# Substitutions in a nanobody modelled against a bacterial phosphohydrolase

The starting design was a 125-residue nanobody that sat against a mostly helical face of a bacterial phosphohydrolase. All structures and outcomes were computed rather than measured, with the effect of each change judged from the predicted interface.

Target: MTLFLTALKFAAVKHCNQRRKDRKATPYINHPIEVADILWQIGGVRDMVTIVGALLHDTLEDTDTTPAEIHNRFGAEVLALVQEVTDDKSLPKRERKRLQIEHAPHNSARAKQVKLGDKISNVHDLIHSPPHDWSWKRRQEYLDWAEQVVAGLRGANPALEAHYDALSAETKEALAAKSE

Starting design: EVQLVESGGGLVQPGGSLRLSCAASGVISNIEATGWFRQAPGKGREFVATHVYVSSGGRTNYADSVKGRFTISRDNAGNSVYLQMNSLRAEDTAVYYCLFLERRGDNPLDVYNYWGQGTQVTVSS

Numbering runs sequentially along each chain and follows no antibody scheme. In the binder's CDR3, P108, L109 and V111 covered a patch around target I38, I42 and H124, while R103 formed a salt bridge with target E170. CDR1 and CDR2 lay along the target helix bearing H163, A166 and A169, and framework residues F37, R45 and W115 gathered around target P158. Each design was built from, and compared with, the best one so far, called the current lead.

## L101V

Binder L101, in CDR3, rested against target A162 and H163. Shortening it to valine was predicted to be damaging, and the starting design was kept. The variant could not be placed reliably, but a shorter side chain may have struggled to reach the helix.

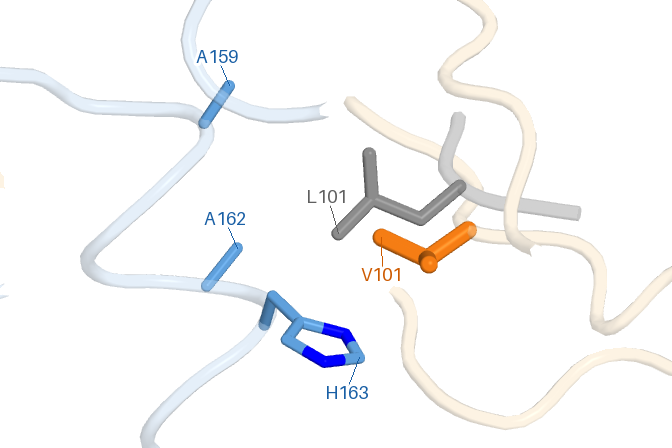
L101V, with the old side chain in gray, the new one in orange, and target A159, A162 and H163 in blue. The close-ups each come from a single predicted structure, whose polar contacts are dashed; the text counts only contacts that most of the models share.

## S55D and R59Y

In CDR2, S55 grazed target E173, while R59 lay against target A169, close to the like charge of target K172. The design with both substitutions was predicted to bind worse and was dropped. It yielded no dependable binding geometry. An aspartate near target E173 could be repelled, although the loss of arginine may also have mattered.

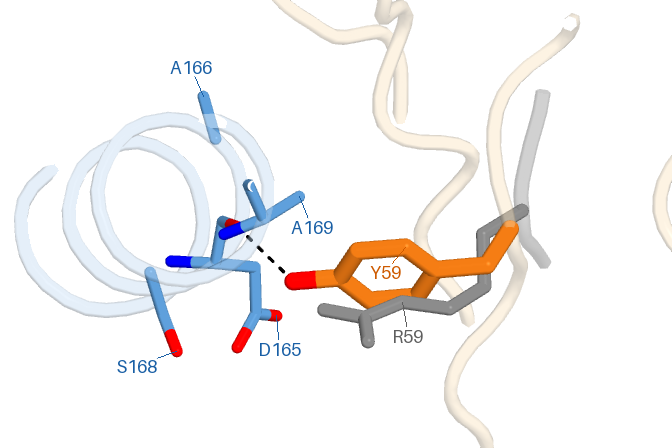
R59Y beside target D165, A166, S168 and A169.

## V52P and V54I

These CDR2 valines followed the target helix, V52 contacting its D165 and A166, and V54 its A169 and E170. Replacing both was predicted to be damaging, so the current lead stood. With the complex left uncertain, a restricted backbone at 52 could not be distinguished from added bulk at 54 as the cause.

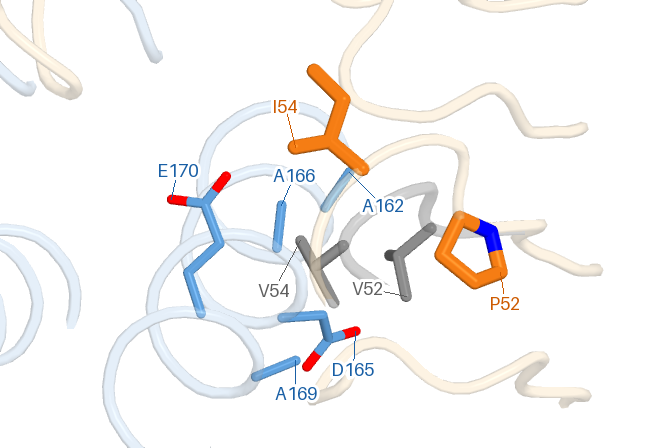
V52P and V54I laid onto the earlier design's pose, near target D165, A166, A169 and E170.

## P108F

The CDR3 proline touched target H124 and H128. With phenylalanine in its place, the design was predicted to bind better and became the current lead. F108 lay against target E34, I38 and H124, probably burying more of this partly hydrophobic patch than proline could. Binder L109 shifted from target E34 and H124 to D37 and I42, while binder V111 lost its contact with target I42.

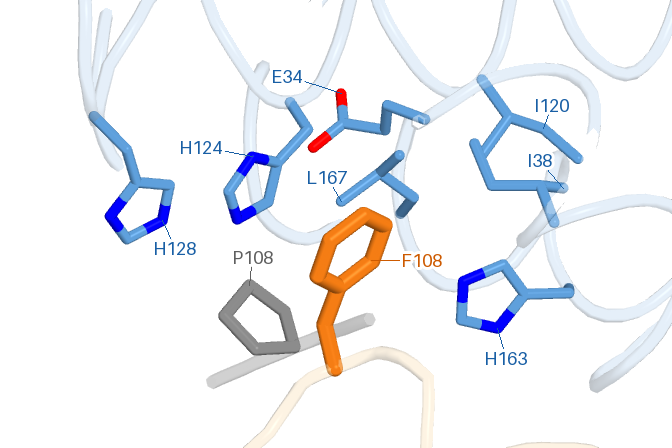
P108F among target E34, I38, H124 and H128.

## L109V

Binder L109 now spanned target D37, I38 and I42. Valine there was predicted to be damaging, and leucine was retained. The variant's placement was too uncertain to read contacts from, but leucine's extra length may be needed to meet the target's isoleucines.

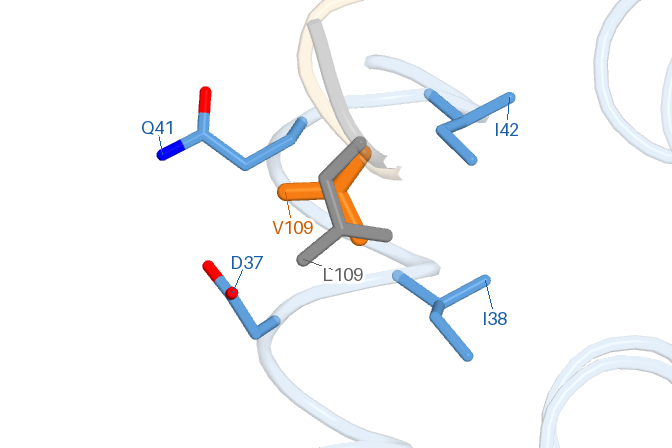
L109V facing target D37, I38, Q41 and I42.

## V52P

Proline was next introduced alone at binder V52, which contacted target D165, A166 and A169. The substitution was predicted to be tolerated, with no clear gain, and was not carried forward. P52 kept target D165 and A169 but lost A166, while binder T50 gained packing against target D165. This cast suspicion on V54I in the earlier pair, although the background had since changed.

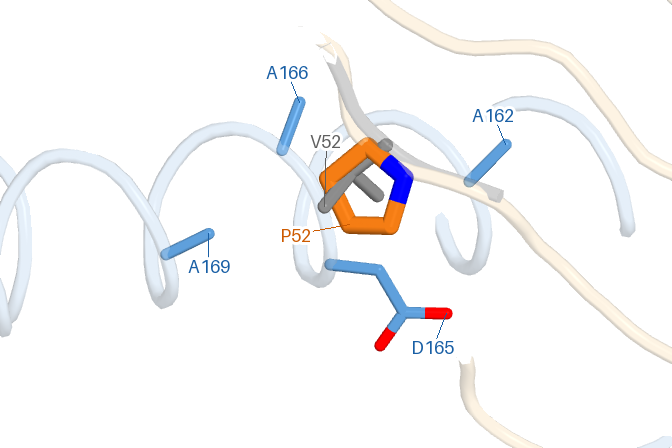
V52P next to target A162, D165, A166 and A169.

## S55Q and L99V

Binder S55 hydrogen-bonded to target E173, and L99, at the base of CDR3, skimmed target P158, A159 and A162. Together the substitutions were predicted to be severely damaging, and both were discarded. No reliable complex emerged. Glutamine may have been too long for serine's hydrogen bond, or valine may have left a gap, but neither was tested alone.

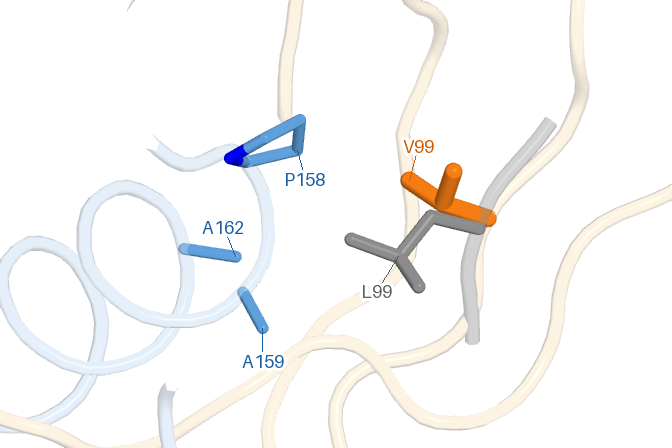
L99V laid onto the earlier design's pose, with target P158, A159 and A162.

## F108N

This design put a small polar amide in place of the binder's aromatic ring against target E34, I38 and H124. It was predicted to bind about as well as the current lead, which kept F108. N108 still contacted target I38 and H124 and added hydrogen bonds to target E34 and H163, while the backbone of binder D106 bonded to target H124. These gains may have offset the missing ring and the contacts lost by binder F47 and T50.

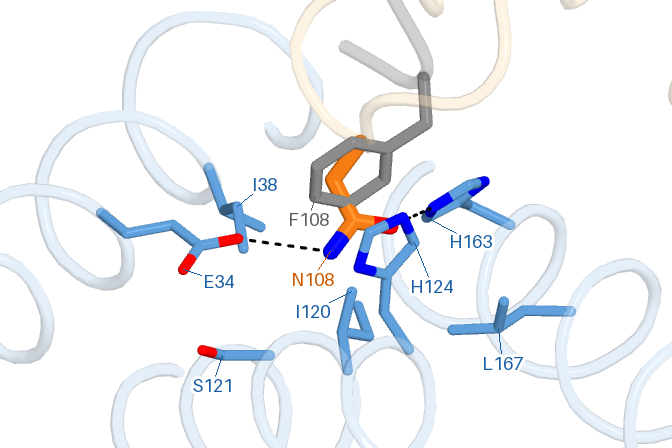
F108N surrounded by target E34, I38, H124 and H163.

## E32R

In CDR1, E32 hydrogen-bonded to target H163 and leaned on both it and target A166. Reversing the charge was predicted to be advantageous, and R32 entered the current lead. Arginine preserved the hydrogen bond and added a salt bridge with target E170, although binder L101 loosened from the helix. A positive side chain probably suited a target helix carrying D165, E170 and E173 better than another acid did.

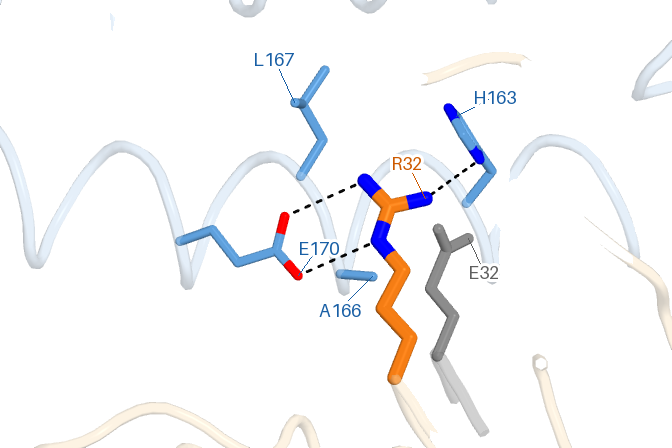
E32R alongside target H163, A166, L167 and E170.

## L101Y

Binder L101 by now made only glancing contact with target A162, H163 and A166. The tyrosine design was predicted to bind far worse and was set aside. Y101 lay against target H163 and A166 and hydrogen-bonded to the histidine, while binder R32 lost its contacts with both. The side chains may have competed for one site, but that exchange hardly explains so large a penalty.

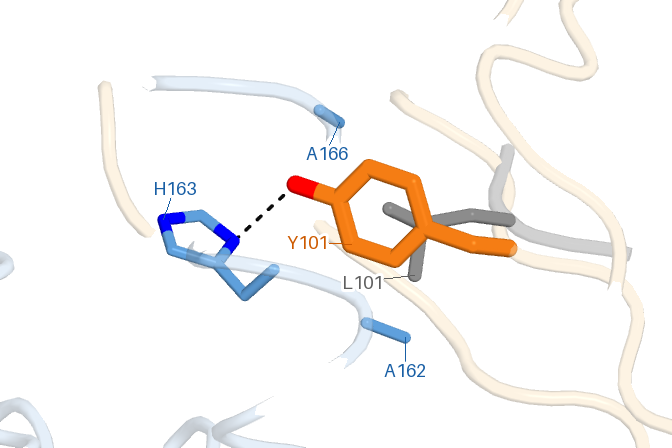
L101Y opposite target A162, H163 and A166.

## R32S and F108N

Binder R32 engaged target H163, A166 and E170, and binder F108 covered target E34, I38 and H124. Making both small and polar was predicted to be highly damaging, leaving the current lead unchanged. The variant had no trustworthy placement. Because F108N had been tolerated earlier, loss of the arginine's salt bridge was a plausible cause, though the combination itself could have been responsible.

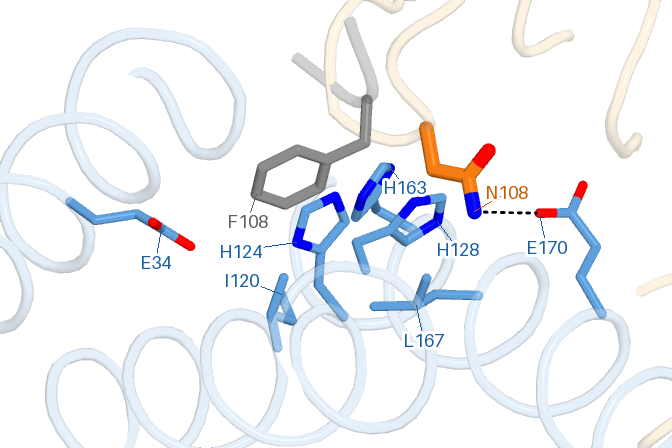
F108N near target E34, H124, H128 and H163.

## N113L

Near the end of CDR3, N113 only brushed target I42 and A159. Leucine was predicted to be advantageous here and was carried forward. L113 settled against target A159, and binder F37 and L99 gained contacts with target E161 and A162, respectively, although binder R59 and V111 lost some packing. A hydrophobic side chain likely matched these nonpolar surroundings better than an amide.

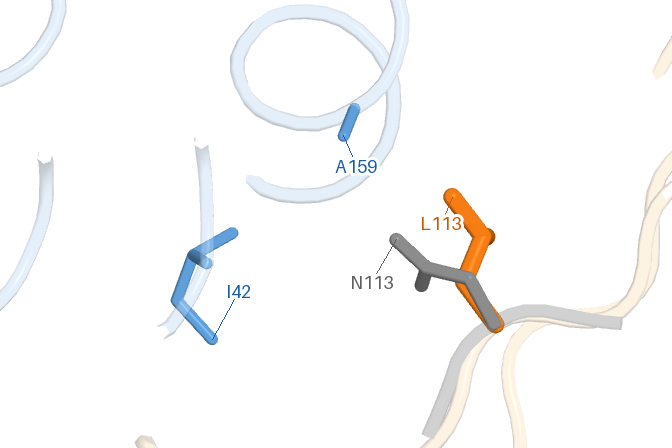
N113L with target I42 and A159.

## S56T

S56 in CDR2 hydrogen-bonded to target E173 through both backbone and side chain. Threonine was predicted to be tolerated without clear benefit, so serine stayed. T56 kept the same bonds and added packing against the glutamate, suggesting that the shared hydroxyl and backbone mattered more than the extra methyl group.

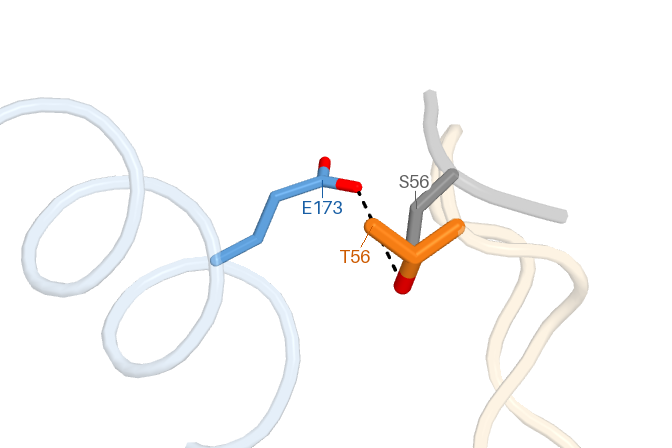
S56T beside target E173.

## F108R

Arginine replaced the binder phenylalanine that sat against target E34, I38 and H124. Predicted binding was far worse, and F108 remained. R108 pointed elsewhere, touching target L167, forming a salt bridge with target E170 and hydrogen-bonding to target T171. Binder R32 meanwhile lost target H163 and A166. The new salt bridge apparently could not repay leaving the original patch, perhaps because binder R32 and R103 already paired with that glutamate.

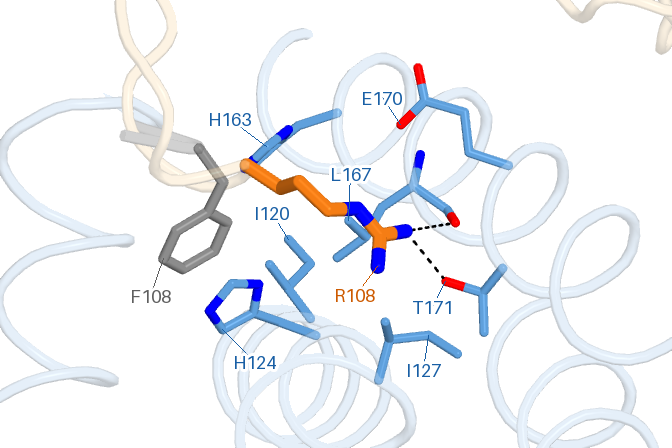
F108R among target H124, L167, E170 and T171.

## R103Y and F108T

Both substitutions fell in CDR3, where R103 formed a salt bridge with target E170 and F108 contacted target E34, I38 and H124. The pair was predicted to be strongly damaging and was not kept. No arrangement could be modelled with confidence. Removing a charge pair and a large packing surface at once could account for this, but their shares remained unknown.

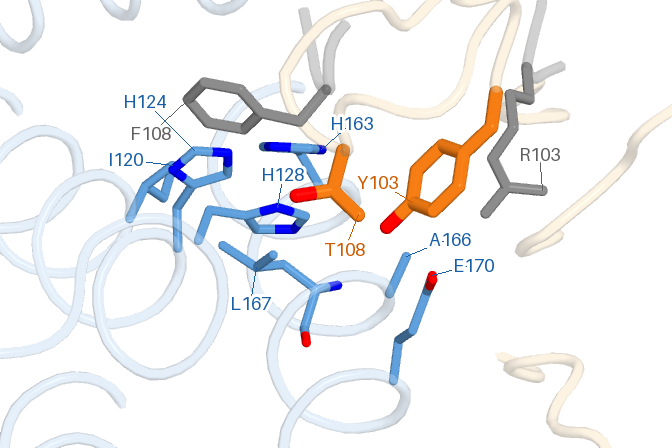
R103Y and F108T near target H124, H163, L167 and E170.

## S55G and L101Y

In the current lead, binder S55 lightly touched target E173, and binder L101 sat loosely by target A162, H163 and A166. This design was predicted to bind better, and both substitutions were adopted. G55 stayed at the fringe of target E173, while Y101 again took over target H163 and A166 from binder R32, including the hydrogen bond. The contacts did not explain the contrast with L101Y alone. Glycine's flexibility or the intervening N113L could have changed how tyrosine was accommodated.

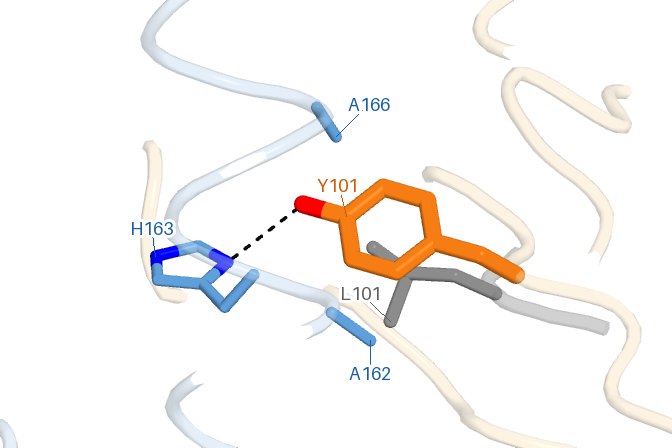
L101Y with target A162, H163 and A166.

## G55S and L99Y

Binder G55 and L99 had only marginal contact with target E173 and A162, respectively. Restoring serine while introducing tyrosine was predicted to be advantageous, and this design became the current lead. Y99 rested on target A162, and binder S55 and S56 both hydrogen-bonded to target E173, although binder T50, V52 and V54 gave up some contacts. Fuller packing and a better anchored CDR2 may both have contributed. The result also suggested that Y101 did not strictly require glycine at 55.

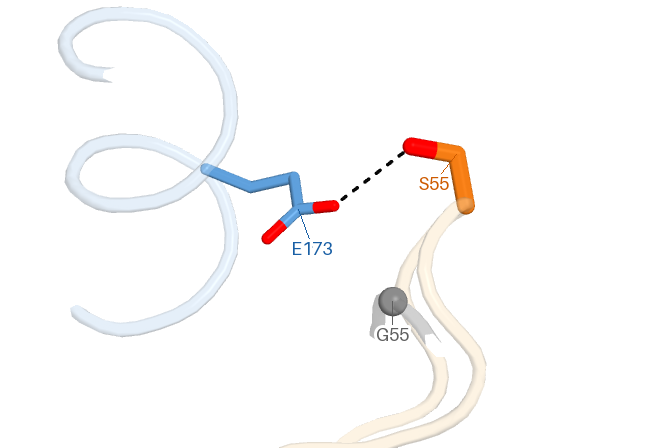
G55S next to target E173.

## The final design

The last design was the best overall, differing from the start by E32R, L99Y, L101Y, P108F and N113L. It was predicted to bind far better than the starting design, with a confidently modelled interface.

Final design: EVQLVESGGGLVQPGGSLRLSCAASGVISNIRATGWFRQAPGKGREFVATHVYVSSGGRTNYADSVKGRFTISRDNAGNSVYLQMNSLRAEDTAVYYCYFYERRGDNFLDVYLYWGQGTQVTVSS

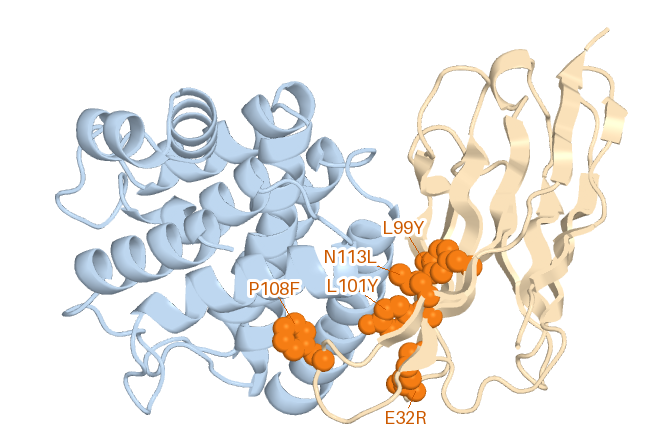
The whole final complex, with the target in pale blue, the binder in pale orange and side chains that differ from the start as orange spheres.

## What the predictions favored against this target

Along the target's acidic helix, the predictions favored positive charges and hydrogen-bond donors: binder arginines at 32 and 103 for target E170, and R59 with small hydroxyl residues at 55 and 56 for target E173.

Elsewhere they favored sizeable hydrophobic or aromatic side chains. Binder F108 and L109 covered the patch around target I38, I42 and H124, although a hydrogen-bonding asparagine was tolerated at 108. Binder L113 suited target A159, next to the framework contacts with target P158. Binder tyrosines at 99 and 101 covered target A162, H163 and A166, but each was favored only in a paired change, and L101Y alone was predicted to be very damaging in an earlier background.

The predictions argued against shortening binder 101 or 109 to valine and against arginine at 108. Less certainly, because the evidence came from pairs, they disfavored removing the binder arginines at 32, 59 or 103, or placing an acid at 55. New salt bridges and hydrogen bonds did not by themselves ensure better predicted binding, and had to be weighed against the contacts they displaced.